The binder covered a largely hydrophobic patch on a BrnT family toxin from Burkholderiales, where a helix near the end of the chain lay beside strands and loops. It was a nanobody (VHH) of 118 residues, and it reached this surface with its three CDR loops and part of its framework. All the structures and binding outcomes described here came from computation, and none was measured.

Target sequence, possibly one domain of the toxin: MPIWDEPKRRENIRKHGYDFPGCERIFDGPVWVYEDKRVAYGELRLCAVGWFQGQVMHMTYTEREDDFQVISLREAEKYEVSKFFQEVPY

Starting binder sequence: QVQLVESGGGLVQAGGSLRLSCAASGSIDSILFMGWYRQAPGKERELVAAIMIRDGDAYYADSVKGRFTISRDNAKNTVYLQMNSLKPEDTAVYYCAAFAEGSDGFYWGQGTQVTVSS

This is the structural model for those sequences.
């Protein structure tokens, strides 16, 4: 199940226009997941590019035991959509 | 259920052109994208082009940019792939793909062979 920091949730709504509840549905369909190498130290951060609310979305998150922590959720940029189409199997 | 039917493949000389068509039928109202993938012998299936149904944005593999054009008939659930300046390395089976909201994977056509001779 997704968990989040409330200030991050409010910032994401203000900055990107998307709320975090329901974000786990990005994993219900075709998704491209990769490691965010820009974060050199600390916890492993992952990015998921997949379908959410009828659009190709980009979610940054980190895995927790039985949960994951959502850091950001936004529409994917054009190059990310292009990689999604290239990387999704089949 | 979505069904996809491709047509337009064949044999063509290098430098030539082909136009592929893919018609979608069935539960088409929830289709979010349609597109083309190809698979050459011994290689993995790779993106050729995709088009987003809502806004018409198109995405292309680098290897086909400037040579191939994906388009959609606004009145039909049909997409086209215009393939110009064909090269022998374009030889592959071309598959139509679609994704419908709520599905867990892509729908695929049966494939159409494109062979480009030198």
């Amino acid at each position: 199940m997704p968990i989040w920091d409330e200030p991050k949730r409010r910032e994401n709504i203000r900055k990107h226009g998307y709320d975090f509840p329901g974000c786990e549905r990005i994993f219900d369909g075709p998704v491209w997941v990769y490691e965010d190498k820009r974060v050199a130290y600390g916890e492993l951060r992952l990015c998921a590019v997949g379908w959410f609310q009828g659009q190709v979305m980009h979610m940054t998150y980190t895995e927790r035991e039985d949960d994951f922590q959502v850091i950001s959720l936004r529409e994917a940029e054009k190059y990310e959509v292009s990689k999604f189409f290239q990387e999704v199997p089949y | 259920q979505v069904q996809l039917v491709e047509s337009g493949g064949g044999l063509v000389q290098a430098g030539g052109s082909l136009r592929l068509s893919c018609a979608a039928s069935g539960s088409i109202d929830s289709i979010l994208f349609m597109g083309w993938y190809r698979q050459a012998p011994g290689k993995e299936r790779e993106l050729v082009a995709a088009i987003m149904i809502r806004d018409g944005d198109a995405y292309y593999a680098d290897s086909v940019k400037g040579r191939f054009t994906i388009s959609r008939d606004n009145a039909k659930n049909t997409v086209y792939l215009q393939m110009n300046s064909l090269k022998p390395e374009d030889t592959a089976v071309y598959y139509c793909a679609a994704f419908a909201e709520g599905s867990d994977g892509f729908y695929w056509g049966q494939g159409t062979q494109v062979t480009v001779s030198s």

Numbering ran sequentially along each chain, without an antibody scheme. In the starting model, the target's Phe85 was surrounded by the binder's Phe33, Leu47, Ala50, Met52 and Tyr59, and its backbone formed a hydrogen bond with the binder's Tyr37. The target's Trp51 met the binder's Leu32, Phe33, Met52 and Phe99, while CDR3 lay over the target's Pro30. Each trial mutated the parent sequence, meaning the best binder up to that point.

The first trial put proline in place of Asp104 and tyrosine in place of Phe106, both in CDR3. Predicted binding strength seemed level with that of the parent sequence. Proline, like aspartate, only grazed the target's Asp28, Gly29 and Pro30. Tyr106 kept the phenylalanine's contact with the target's Pro30 but lost the one with Val88, apparently at little cost. Neither mutation was kept.

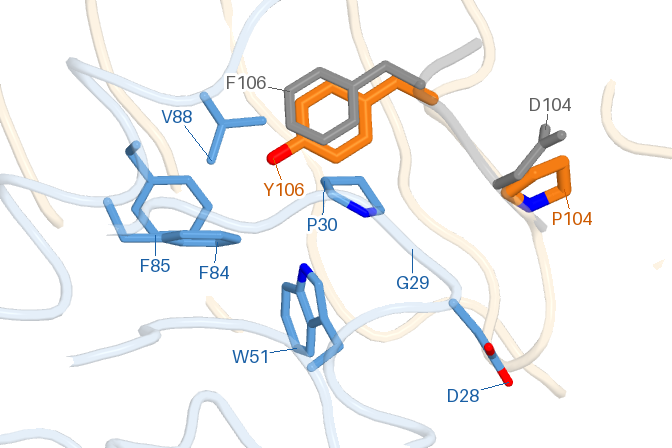
Tyrosine in place of Phe106 and proline in place of Asp104 near the target's Asp28, Gly29, Pro30 and Val88, with old side chains gray, new ones orange and target residues blue. Dashes in these pictures mark polar contacts in a single prediction; some don't hold up in repeat predictions, and the text doesn't count them.

With histidine in place of Leu32 in CDR1 and tyrosine in place of Met52 in CDR2, the next variant kept its predicted affinity. His32 still met the target's Trp51 but no longer its Gly54, and Tyr52 traded the target's Trp51 for Val56 while staying on Phe85. The binder's Phe33 also reached the target's Phe84, and its Glu101 formed a hydrogen bond to Trp51. Gains and losses may have cancelled, and the parent sequence stood.

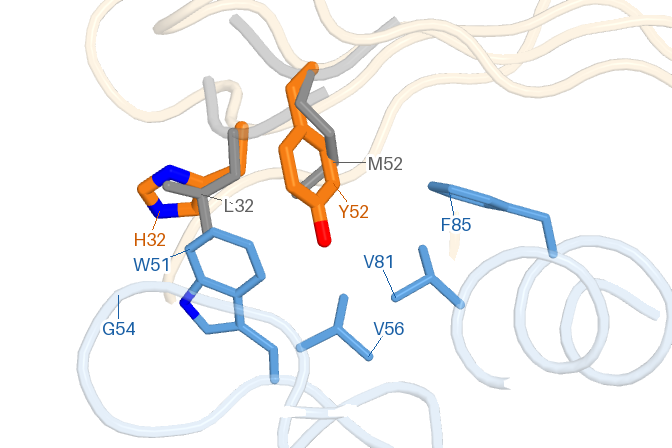
Tyrosine in place of Met52 and histidine in place of Leu32, with the target's Trp51, Gly54, Val56 and Phe85.

Trial three placed methionine at Leu32 and tryptophan at Tyr59 in CDR2. Relative to the parent sequence, computed binding deteriorated sharply. Tyr59 had lain along the target's helix against Lys78, Val81, Ser82 and Phe85, but the variant could not be placed reliably on the target. The larger indole may have fitted that surface poorly, although the change at position 32 could also have contributed.

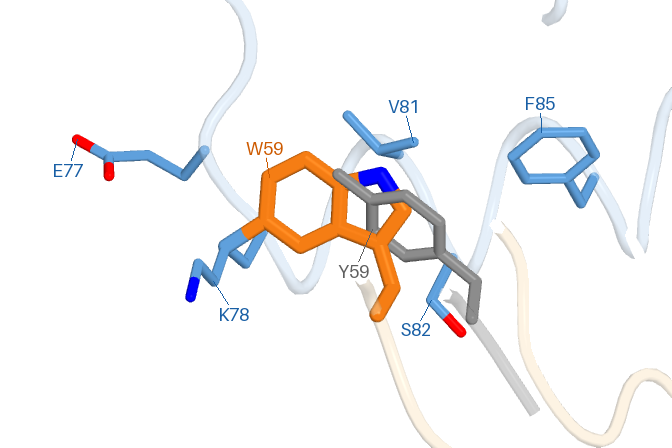
Tryptophan in place of Tyr59 beside the target's Lys78, Val81, Ser82 and Phe85.

Tryptophan in place of Phe99 and leucine in place of Asp104, both in CDR3, gave a predicted binding strength close to the parent's. Trp99 rested on the target's Pro30 and Trp51 as phenylalanine had, suggesting room for a larger ring, while Leu104 made no lasting contact. The binder's Phe33 gained the target's Phe84, and its Leu32 lost Gly54. The pair was not carried forward.

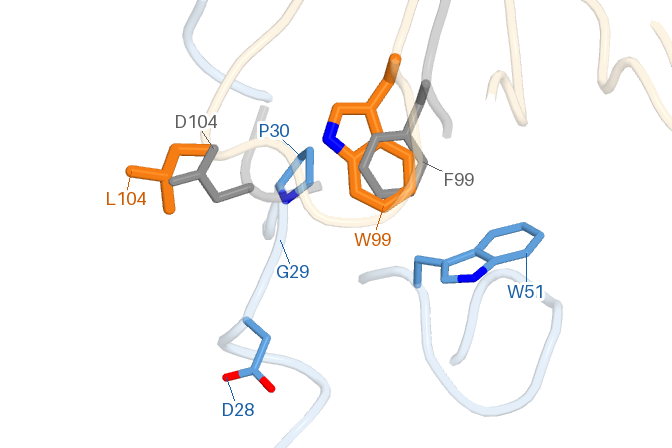
Tryptophan in place of Phe99 and leucine in place of Asp104, with the target's Asp28, Gly29, Pro30 and Trp51.

The fifth variant, with proline in place of Tyr59 and asparagine in place of Ser103 in CDR3, lost much of its predicted affinity. Its position on the target was uncertain. Ser103 had only brushed the target's Asp28 to Pro30 stretch, so position 59 was the likelier cause: proline could not supply a broad ring against the helix and might have distorted the binder's backbone.

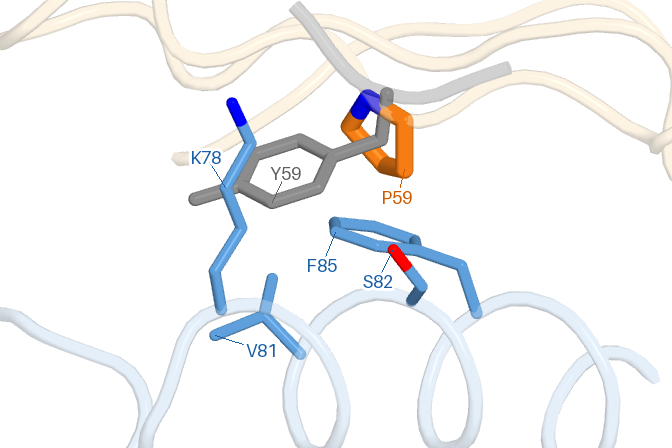
Proline in place of Tyr59, with the target's Lys78, Val81, Ser82 and Phe85.

Trial six combined aspartate in place of Phe99 with leucine in place of Asp104. Modelled binding deteriorated greatly, and no dependable binding arrangement emerged. The same leucine had been tolerated alongside Trp99, so the comparison pointed to position 99. A short, charged side chain was presumably a poor substitute for a ring against the target's Pro30 and Trp51, since burying a carboxylate strips away its water.

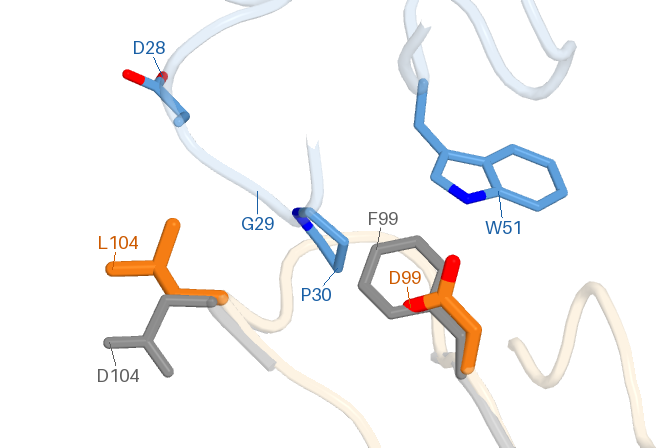
Leucine in place of Asp104 and aspartate in place of Phe99, overlaid on the parent's pose near the target's Asp28, Gly29, Pro30 and Trp51.

For glutamine in place of Tyr59 and lysine in place of Asp104, predicted binding strength seemed lower than for the parent sequence. The model again settled on no trustworthy pose. Glutamine was polar and flexible where tyrosine had offered the helix a flat face, which could explain the drop, though the charge reversal at position 104 was not tested separately.

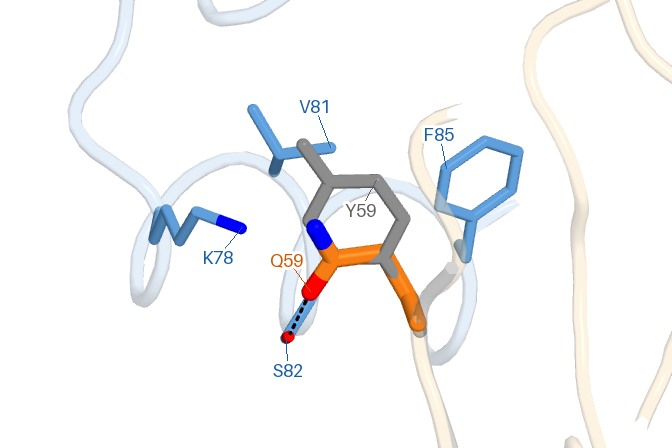
Glutamine in place of Tyr59 next to the target's Lys78, Val81, Ser82 and Phe85.

The eighth variant had glycine in place of Tyr59 and alanine in place of Gly105 in CDR3, and it lost a great deal of predicted affinity. Its placement was too uncertain to read contacts from. Gly105 had scarcely met the target's Pro30, whereas glycine at position 59 removed the whole side chain that had covered the helix, probably the greater loss. The starting design remained the parent.

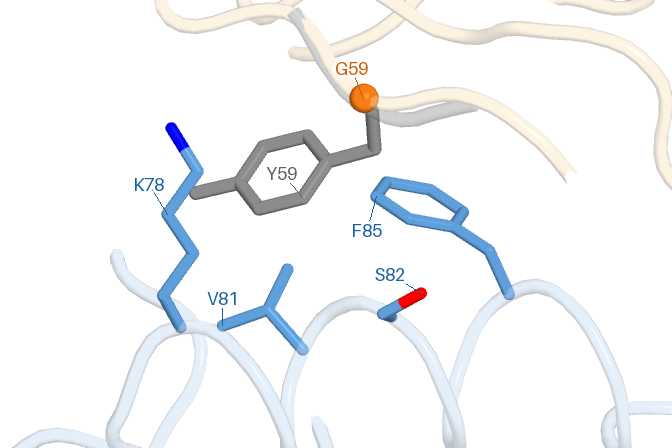
Glycine in place of Tyr59, superimposed on the parent's pose beside the target's Lys78, Val81, Ser82 and Phe85.

Trial nine introduced isoleucine in place of Met52 and serine in place of Asp104. Relative to the parent sequence, predicted binding improved. The contacts did not explain why: Ile52 met the target's Trp51 and Phe85 as methionine had, and Ser104 stayed at the fringe. A stiffer hydrophobic side chain may have suited the two rings, or removing a negative charge near the target's Asp28 may have helped. Both mutations entered the parent sequence.

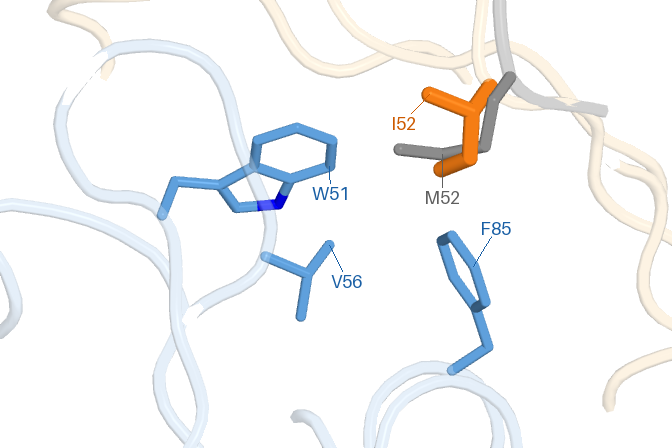
Isoleucine in place of Met52 among the target's Trp51, Val56 and Phe85.

With proline in place of Ser104 and asparagine in place of Gly105, computed binding strength seemed level with the new parent's. Both positions still only skimmed the target around Pro30, consistent with a tolerant edge of the interface. The binder's framework Trp108 lost its contact with the target's Tyr90 without an evident penalty. The parent sequence was retained.

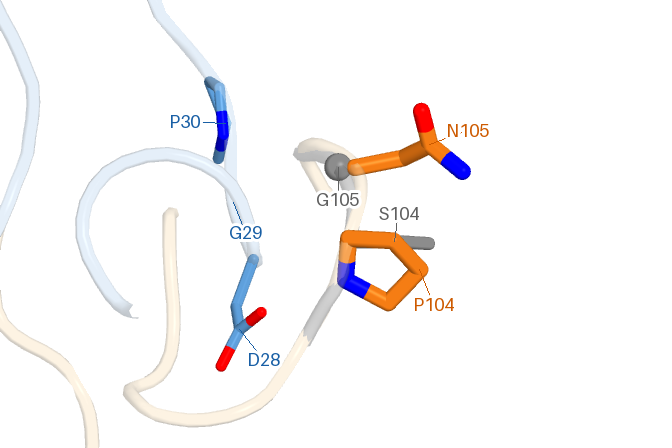
Proline in place of Ser104 and asparagine in place of Gly105, near the target's Asp28, Gly29 and Pro30.

The next variant carried phenylalanine in place of Leu32 and isoleucine in place of Tyr59, and it lost predicted affinity. Ile59 held the target's Val81, Ser82 and Phe85 but fell short of Lys78. Phe32 kept the target's Trp51 without Gly54, and the binder's Ile52 came off Trp51. Hydrophobic character alone seemed insufficient at position 59, although either mutation could have contributed.

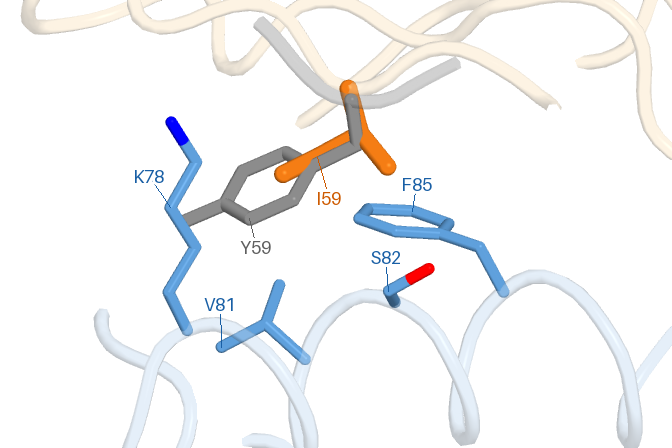
Isoleucine in place of Tyr59, with the target's Lys78, Val81, Ser82 and Phe85.

Trial twelve put arginine in place of Phe99 and asparagine in place of Ser104. Predicted binding deteriorated severely, and the binder found no reliable seat on the target. As with aspartate earlier, a charge had replaced the ring that lay on the target's Pro30 and Trp51. That seemed a more probable cause than the modest change at the fringe.

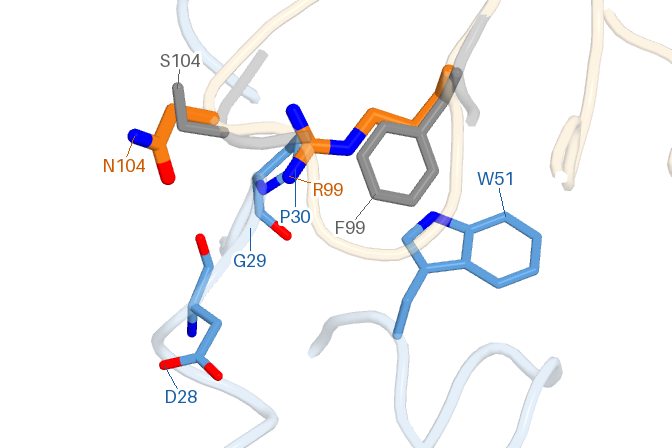
Arginine in place of Phe99 and asparagine in place of Ser104, laid onto the parent's pose with the target's Asp28, Gly29, Pro30 and Trp51.

For alanine in place of Phe33 in CDR1 and tyrosine in place of Phe99, predicted binding strength seemed higher than for the parent sequence. Despite its size, Ala33 still touched the target's Trp51 and Phe85, and Tyr99 preserved the contacts with Pro30 and Trp51. The binder's Phe106 now reached the target's Phe85 too. Removing a bulky ring may have let the surfaces settle together, but the two effects were not separated. Both mutations were carried forward.

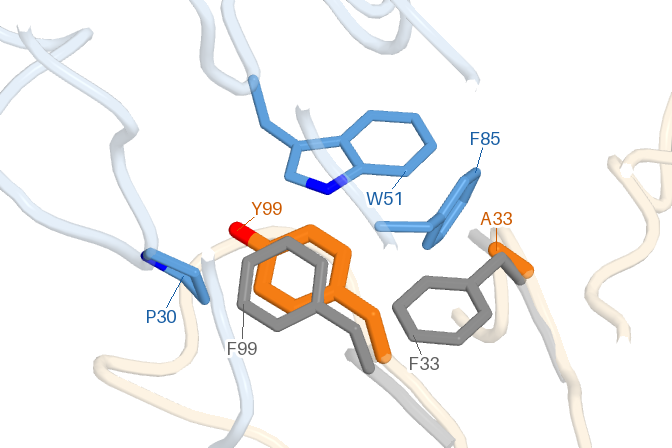
Alanine in place of Phe33 and tyrosine in place of Phe99, with the target's Pro30, Trp51 and Phe85.

The fourteenth variant, with asparagine in place of Ser104 and serine in place of Phe106, lost predicted affinity. In the parent, Phe106 had spanned the target's Pro30, Phe85 and Tyr90, whereas neither new residue held a steady contact. Leaving that nonpolar surface uncovered was the most plausible reason, and the pair was discarded.

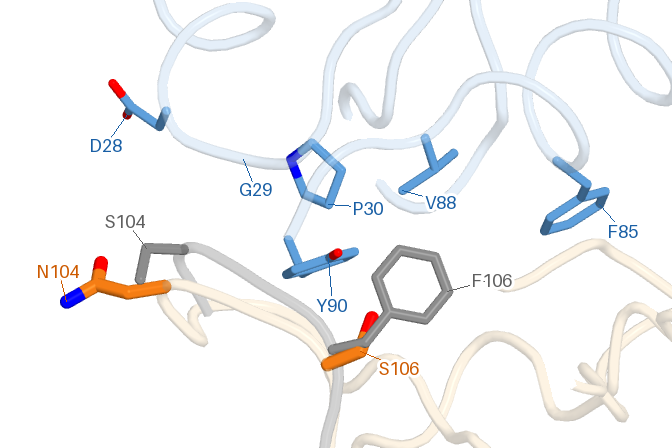
Serine in place of Phe106 and asparagine in place of Ser104, with the target's Asp28 to Pro30, Phe85, Val88 and Tyr90.

Trial fifteen restored two starting residues, phenylalanine in place of Ala33 and aspartate in place of Ser104. Relative to the parent sequence, modelled binding deteriorated. Both positions kept their partners, but the binder's Phe106 lost the target's Phe85 even though Tyr99 was still present. This supported the idea that a small residue at position 33 made room for that contact, with the returning aspartate as a possible second cause.

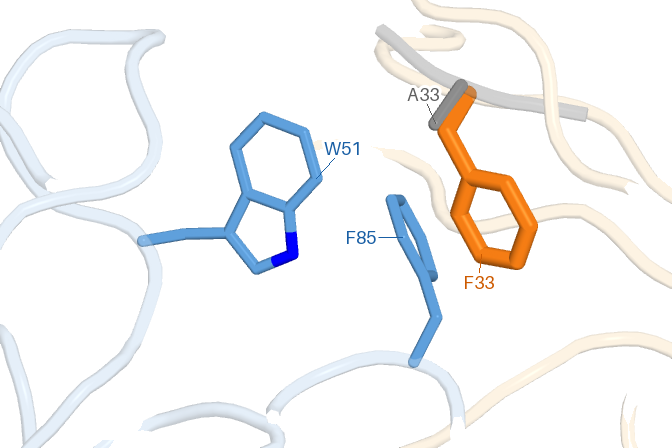
Phenylalanine in place of Ala33 beside the target's Trp51 and Phe85.

With threonine in place of Leu32 and asparagine in place of Tyr99, predicted binding strength seemed lower than the parent's. Both smaller, polar residues still met the target's Trp51, but Thr32 lost Gly54 and Asn99 lost Pro30. The binder's Phe106 also left the target's Phe85. A new hydrogen bond from the binder's Arg54 to the backbone of the target's Gln53 apparently did not make up for the reduced packing.

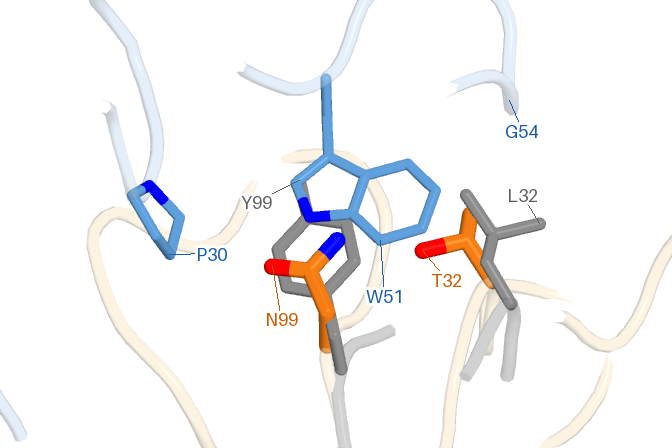
Asparagine in place of Tyr99 and threonine in place of Leu32, with the target's Pro30, Trp51 and Gly54.

The variant with isoleucine in place of Leu32 and valine in place of Arg54 in CDR2 lost predicted affinity. Ile32 kept the target's Trp51 but not its Gly54, while the binder's Glu101 gained a hydrogen bond to that glycine's backbone. Neither arginine nor valine touched the target consistently. The contacts explained little, since Gly54 packing had been lost before without a penalty.

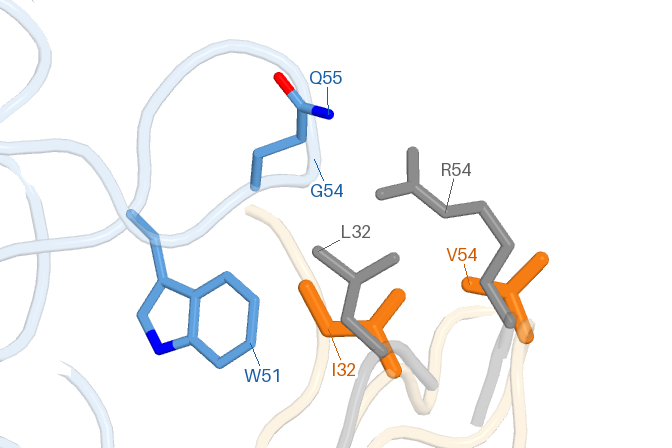
Isoleucine in place of Leu32 and valine in place of Arg54, near the target's Trp51, Gly54 and Gln55.

Trial eighteen put arginine in place of Ala50 in CDR2 and proline in place of Tyr99. Computed binding deteriorated steeply, with no credible pose. Ala50 had sat directly against the target's Phe85, probably leaving little room for a long, charged side chain, and proline removed the ring covering Pro30 and Trp51. Either change might have been enough.

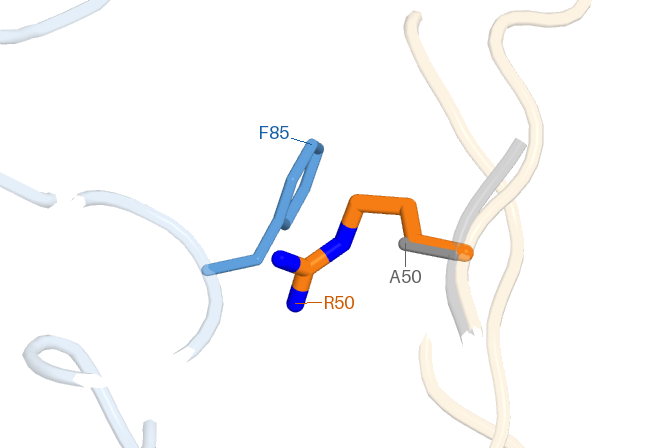
Arginine in place of Ala50, overlaid on the parent's pose next to the target's Phe85.

The best design overall was the one from trial thirteen, which carried Ala33, Ile52, Tyr99 and Ser104. It was predicted to bind far better than the starting design, and its interface was modelled with confidence.

Final binder sequence: QVQLVESGGGLVQAGGSLRLSCAASGSIDSILAMGWYRQAPGKERELVAAIIIRDGDAYYADSVKGRFTISRDNAKNTVYLQMNSLKPEDTAVYYCAAYAEGSSGFYWGQGTQVTVSS

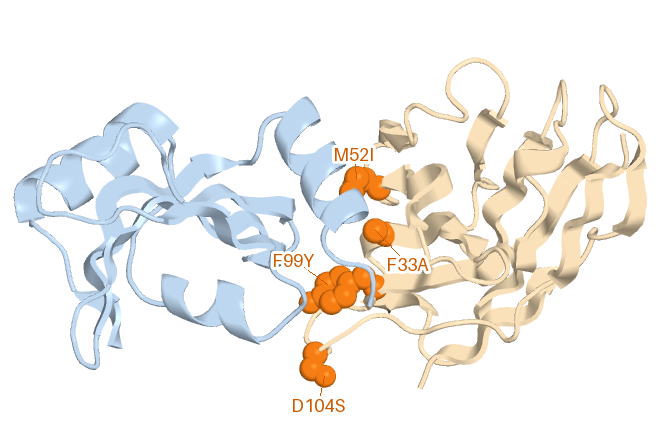
The whole final complex, with the target pale blue, the binder pale orange and the side chains that differed from the start as orange spheres.

The predictions favored a close hydrophobic fit around the target's Phe85, Trp51 and Pro30. On the binder, that meant tyrosine at position 59 along the helix, an aromatic ring at 99 over Pro30 and Trp51, and another at 106, which in the final design reached Pro30, Phe85 and Tyr90. Around the target's two central rings, they favored alanine at 33 and 50, isoleucine at 52 and leucine at 32, although paired mutations left each contribution uncertain. The binder's framework completed the site, with Tyr37 hydrogen bonded to the backbone of Phe85, Leu47 on Phe85 and Gln86, and Trp108 on Tyr90. Positions 104 and 105 appeared more forgiving, with serine and glycine in the best design. The predictions argued against replacing Tyr59, putting charged or nonaromatic residues at 99, shrinking 106 to a small polar residue, or crowding Phe85 with bulky side chains at 33 or 50.